# Substitutions in a minibinder against a DksA C4-type domain-containing protein

The surface covered on this target, a bacterial DksA C4-type domain-containing protein, was mostly helical, with leucines offering hydrophobic contact among charged and polar side chains. A 77-residue minibinder lay across it, chiefly through its second and third helices.

Target sequence: MMKPEDKALLKTTIERALAHLRDEVQALEEQTEPVAPDRAIGRLTRMDAIQSKNIAAAQLRKAQSRAAQLEKALHALASDSFGICTRCGRAIPVKRLLLVPESTTHVRCPRRRE

Starting binder: GKSLREVIKELFADYPDEDAQDLVDAIDEFIDNNGDDGNDDTITTTTATIIIIILETAFPDRYAPVIETLKERYGVQ

Predicted structure:
Amino acid sequence: MMKPEDKALLKTTIERALAHLRDEVQALEEQTEPVAPDRAIGRLTRMDAIQSKNIAAAQLRKAQSRAAQLEKALHALASDSFGICTRCGRAIPVKRLLLVPESTTHVRCPRRRE
Amino acid sequence: GKSLREVIKELFADYPDEDAQDLVDAIDEFIDNNGDDGNDDTITTTTATIIIIILETAFPDRYAPVIETLKERYGVQ
Repeated sequence: MMKPEDKALLKTTIERALAHLRDEVQALEEQTEPVAPDRAIGRLTRMDAIQSKNIAAAQLRKAQSRAAQLEKALHALASDSFGICTRCGRAIPVKRLLLVPESTTHVRCPRRRE
Repeated sequence: GKSLREVIKELFADYPDEDAQDLVDAIDEFIDNNGDDGNDDTITTTTATIIIIILETAFPDRYAPVIETLKERYGVQ
């Protein structure tokens, strides 16, 4: 169904995006390390550090979620059914799969008569 | 400041053809799916970086001006 060149393009694209996200997750993990309770920081400075850590933790969860989505998509790419609309059975455009590889339907899938 | 969604639409205004506008629609959905509501600069920068990676990988020549502008605006390299 999907042309080999399109599958290769998707694989390369997903791999590059995933590599970036993995680097970001690692950087964010460093920002969410426990705040040292008895270091030479004042009470207000410690509260600012805890708030910064909480913001980074939220960012980390989002980056991890996207990385997990891309890992699933990369694994699913090996399947002959990848990129096939579950509603109408036609191929999902490659441009859409490049941006939203988790797609299982067209954005405005035509009504199915059968 | 302008949202990433607005920046994308402005940059692709020079490409009115249907293929480019279909790509803009897909980018718009990607921005929504990644939870970029414009309130977190780190999330916006991550979202923009992934868009740049996709455009460089799939359309390195065709949208080169868009890619370079996005890199400059979001501090990506």

Nothing here was measured: the structures were predicted, and every outcome was computed from them. Each trial made substitutions in the incumbent, the best binder so far, and was compared with it.

Trial 1. N33R+D40A changed Asn33 in helix 2, which grazed target Val100 and Glu102, and Asp40 in helix 3, which hydrogen-bonded to target Gln59. The pair was predicted to boost binding and was carried forward. Arg33 packed against Val100 and formed a salt bridge with Glu102, while binder Asn34 gained a hydrogen bond to target Arg66. These gains probably outweighed the lost Gln59 contact and the nearby positive charge of target Arg96.

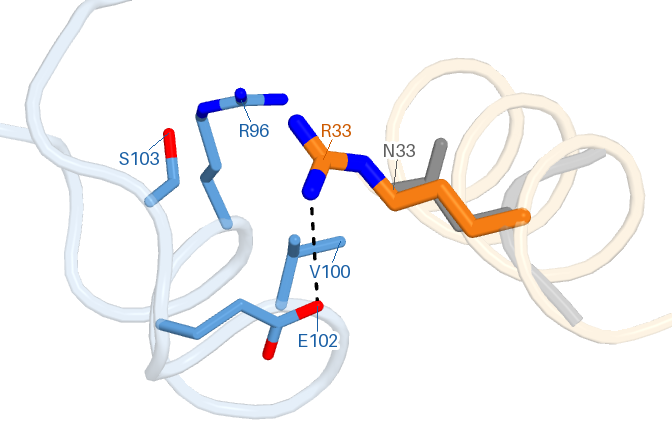
N33R, with the old side chain gray, the new one orange, and target Arg96, Val100, Glu102 and Ser103 blue. Here and below, any dashes link polar atoms that lie close in one sampled model; the description keeps to bonds found in a majority of the models.

Trial 2. E29D+I50F shortened Glu29 in helix 2, salt-bridged to target Arg96, and enlarged Ile50 in helix 3, which rested on target Leu21. The variant ranked lower. Asp29 kept the bridge, but Phe50 met target Ala17, Arg66 and Leu70 instead, and hydrogen bonds from binder Asn34 and Thr57 disappeared. The bulky ring may have disturbed the fit, although its effect was not isolated.

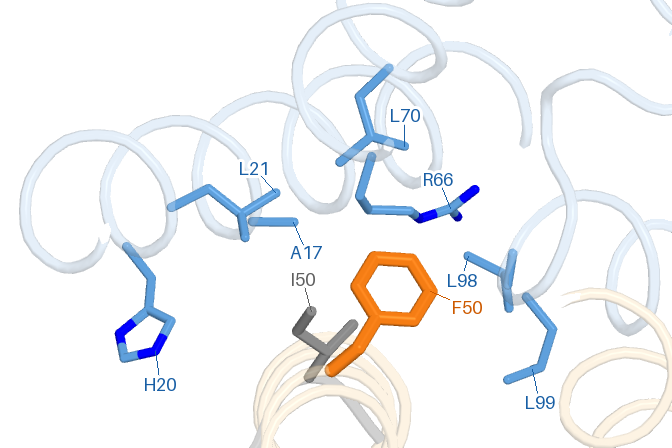
I50F among target residues including Ala17, Leu21, Arg66 and Leu70.

Trial 3. R33Q+T49S replaced Arg33, which engaged target Val100 and Glu102, and Thr49 in helix 3, which lay against target His20. This design was predicted to bind more weakly. Ser49 still reached His20, but Gln33 only brushed its partners, and binder Asn34 lost its hydrogen bond to target Arg66. A shorter, neutral side chain probably suited position 33 less well.

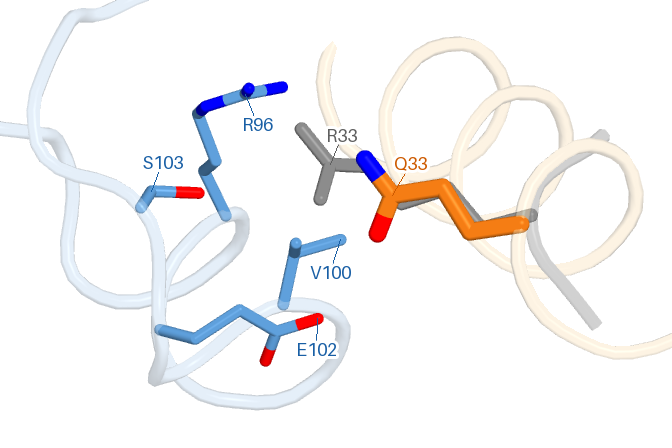
R33Q beside target Arg96, Val100 and Glu102.

Trial 4. A26G+E29H altered two helix 2 residues: Ala26, which touched target Leu99, and Glu29, the partner of target Arg96. Together they were predicted to diminish binding. Gly26 made only glancing contact, and His29 traded the salt bridge for packing against target Val100 and Val107. Glycine removes a methyl group and tends to loosen helices, which could have contributed.

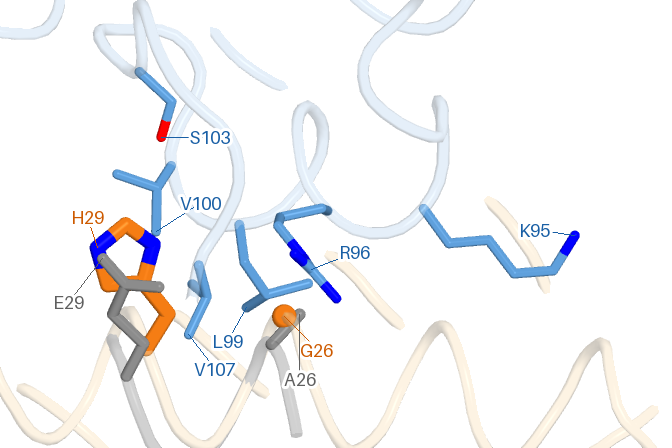
A26G and E29H near target Arg96, Leu99, Val100 and Val107.

Trial 5. T42Q+I53Q placed glutamines in helix 3, where Thr42 touched target Gln59 and Ile53 lay against target Arg16 and His20. The result ranked far lower. Gln42 kept its contact and added target Ile55, whereas Gln53 hydrogen-bonded to His20 but left Arg16. Binder Asn34 also lost a hydrogen bond. The new polar contact at position 53 was plausibly a poor exchange for isoleucine's hydrophobic packing.

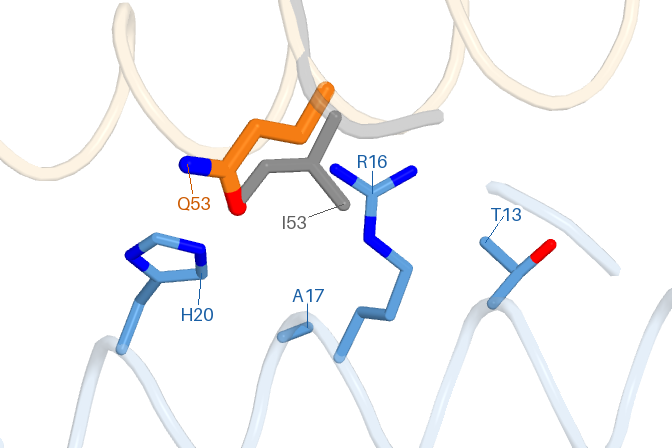
I53Q with target Thr13, Arg16, Ala17 and His20.

Trial 6. E29R+T57S reversed the charge of Glu29, paired with target Arg96, and trimmed Thr57 in helix 3, which touched target Thr13 and hydrogen-bonded to target Arg16. The combination was predicted to destabilize the complex severely. The binder could not be placed reliably, so no new contacts could be read. Repulsion from Arg96 and loss of threonine's methyl group were both possible causes.

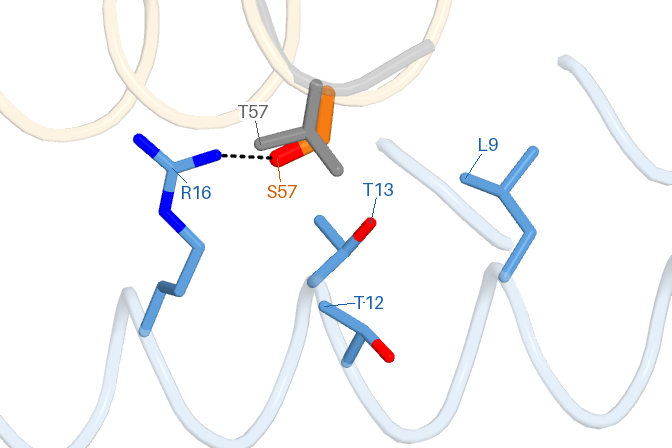
T57S with target Leu9, Thr12, Thr13 and Arg16.

Trial 7. E29R+T49R put arginines in place of Glu29, opposite target Arg96, and Thr49, against target His20. The pair was predicted to be highly damaging. Arg49 retained the His20 contact, while Arg29 pressed against target Val107 and the like-charged Arg96. Two large setbacks sharing E29R pointed to charge repulsion, though that substitution was never tested alone.

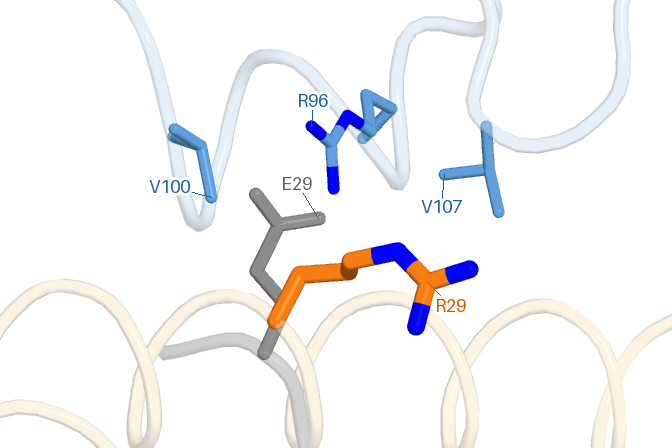
E29R beside target Arg96, Val100 and Val107.

Trial 8. N34Q+I54V lengthened Asn34 in helix 2, hydrogen-bonded to target Arg66, and shortened Ile54 in helix 3, nestled against target Thr13, Leu98 and Leu99. Predicted to bind more tightly, this design became the incumbent. Val54 kept the same partners, while Gln34 only skimmed target Lys62 and Arg66. Valine may have fitted more comfortably, but the contacts did not explain the gain.

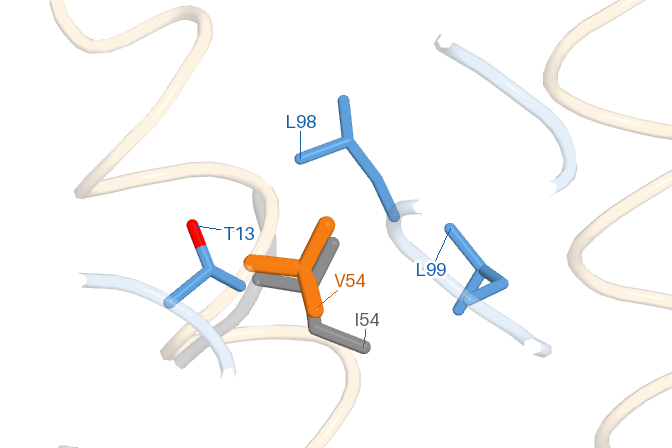
I54V with target Thr13, Leu98 and Leu99.

Trial 9. R33K+G35S exchanged Arg33, in contact with target Val100 and Glu102, and loop residue Gly35, which grazed target Lys62. The substitutions were predicted to be tolerated, and the incumbent stayed. Lys33 held on to Val100 without the salt bridge, and Ser35 made no lasting contact. Taken with trial 3, this suggested that reach and positive charge mattered more than the bridge itself.

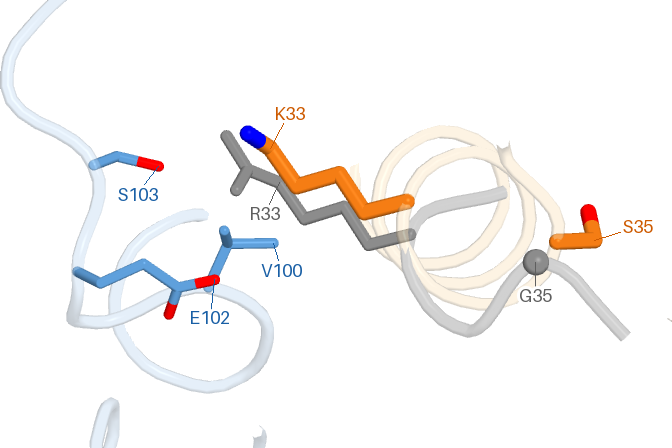
R33K and G35S, shown with target Val100, Glu102 and Ser103.

Trial 10. D28E+T46S changed Asp28 in helix 2, which had no stable target contact, and Thr46 in helix 3, which packed against and hydrogen-bonded to target Glu24. The ranking hardly moved, and neither was kept. Glu28 remained unengaged and Ser46 preserved the hydrogen bond, amid small contact shifts elsewhere. The hydroxyl, common to serine and threonine, appeared sufficient.

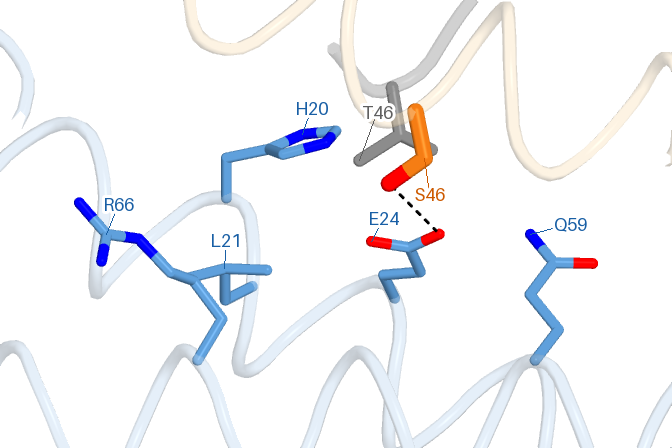
T46S near target His20, Glu24 and Gln59.

Trial 11. T42V+I43N swapped polarity early in helix 3, where both residues touched target Gln59 and Ile43 also met target Lys62. Predicted binding was about the same, leaving the incumbent in place. Neither new side chain made a persistent contact, suggesting that this edge of the interface contributed little.

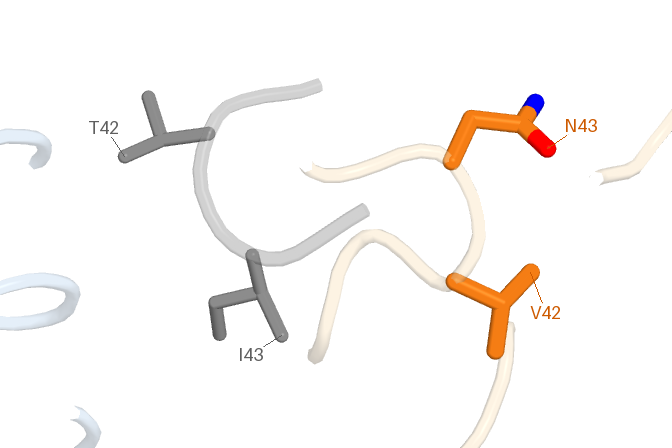
T42V and I43N, with the old binder overlaid on the new pose and no target residue near enough to draw.

Trial 12. E18V+I53L replaced Glu18, a helix 2 residue without a regular target partner, and Ile53, which lay against target Arg16 and His20. The pair was predicted to diminish binding. Val18 stayed unengaged, Leu53 retained only His20, and binder Ile43 lost target Gln59. Both replacements for Ile53 had given up Arg16, hinting that shape mattered as well as hydrophobicity. Valine's modest helix propensity could also have played a part.

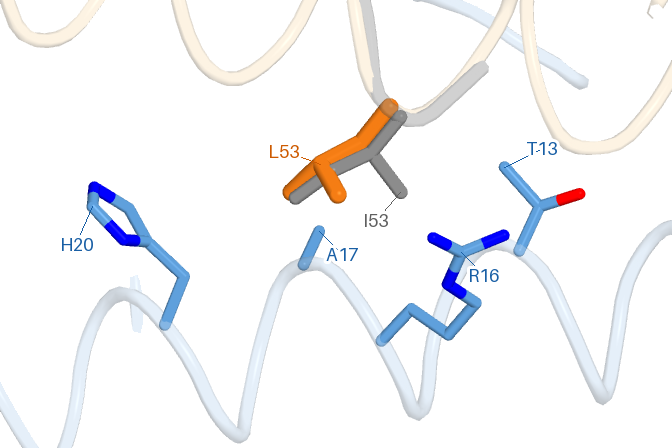
I53L with target Thr13, Arg16, Ala17 and His20.

Trial 13. T42V+T45R changed two helix 3 threonines, of which only Thr42 steadily touched the target, at Gln59. The variant ranked about level and was not adopted. Val42, similar in shape to threonine, touched Gln59 this time. Arg45 found no partner, probably explaining why its charge made little difference.

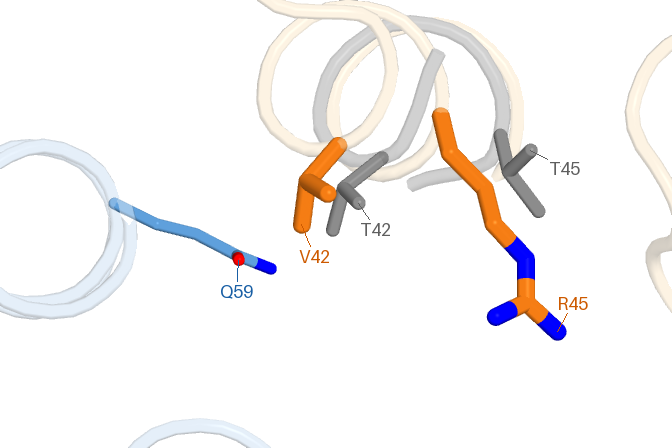
T42V and T45R with target Gln59.

Trial 14. T45R+T46S altered the unengaged Thr45 and its neighbor Thr46, hydrogen-bonded to target Glu24. The predicted effect was neutral, so the incumbent remained. Arg45 was again free and Ser46 kept the bond, supporting the reading of trial 10. New hydrogen bonding from binder Thr42 to target Gln59 brought no evident benefit.

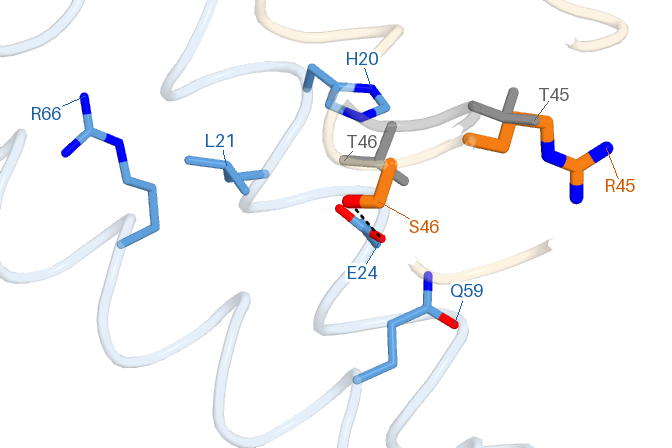
T45R and T46S, shown with target His20, Glu24 and Gln59.

Trial 15. G35S+V76I changed two loop residues: Gly35, which brushed target Lys62, and Val76, which had no consistent target contact. The pair was predicted to be tolerated but was not retained. Although binder Ile53 gained contact with target Ala17, neither new side chain engaged the target, a likely reason for the unchanged ranking.

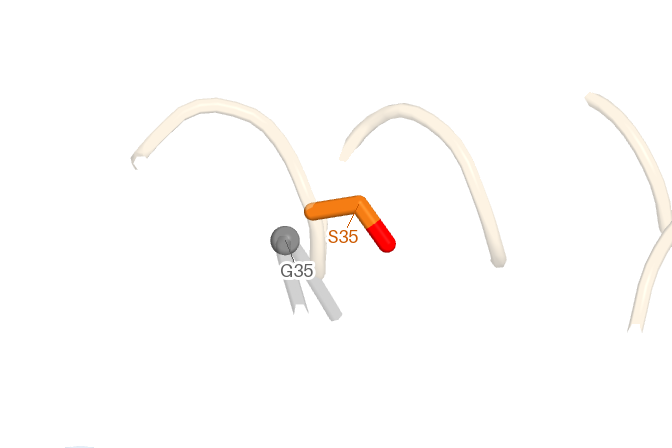
G35S, with no target residue within drawing range.

Trial 16. E29Y+D37N removed the charges of Glu29, which bridged to target Arg96 and touched target Val100, and Asp37, a loop residue without a target partner. This design ranked alongside the incumbent without displacing it. Asn37 stayed free, while Tyr29 lay against target Arg96, Val100 and Val107. Binder Phe30 gained Val100, and binder Ala26 lost target Leu99. Aromatic packing may have compensated for the missing salt bridge.

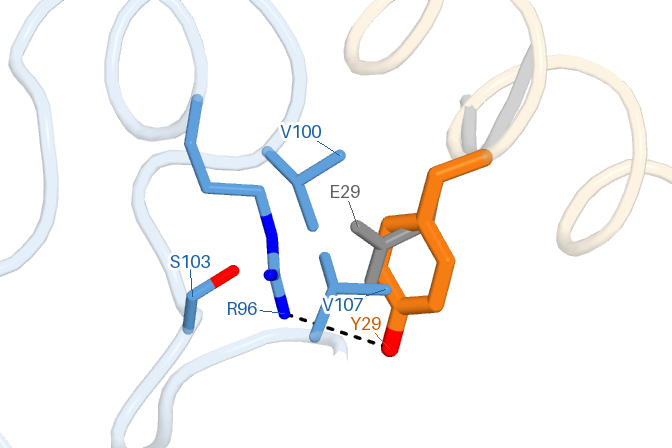
E29Y beside target Arg96, Val100, Ser103 and Val107.

The best design overall came from trial 8 and carried N33R+N34Q+D40A+I54V. It ranked higher than the starting binder, and its interface was predicted with confidence.

Final binder: GKSLREVIKELFADYPDEDAQDLVDAIDEFIDRQGDDGNADTITTTTATIIIIVLETAFPDRYAPVIETLKERYGVQ

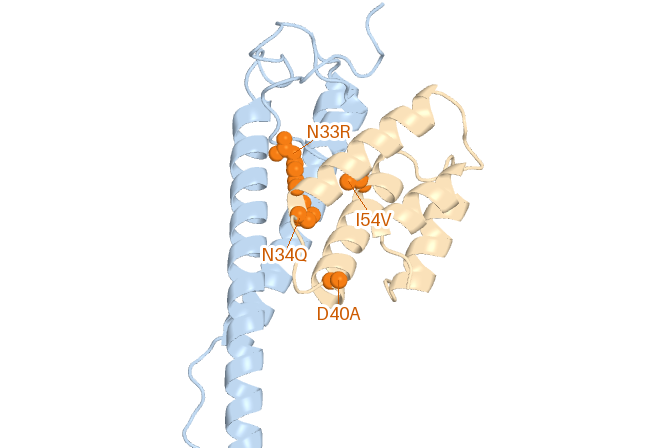
The final complex, with the target pale blue, the binder pale orange, and side chains that differ from the start as orange spheres.

The predictions favored a hydrophobic center, with binder Ala26, Ile27, Phe30, Val54, Ala58 and Phe59 covering target Leu98 and Leu99. Along helix 3, they favored isoleucine at position 50 against target Leu21, and at 53 against target Arg16 and His20. Either threonine or serine at 46 supplied a hydroxyl for target Glu24, while binder Thr57 hydrogen-bonded to Arg16. On helix 2, the preference was for a long, positive side chain at 33, near target Val100 and Glu102, and glutamate or tyrosine at 29, facing target Arg96. Binder positions 28, 35, 37, 42, 43, 45 and 76 offered room for change.

Because substitutions came in pairs, individual effects remained inferences. The predictions argued most strongly against arginine at binder position 29 and glutamine at 53, and also against glycine at 26, glutamine at 33, phenylalanine at 50 and leucine at 53.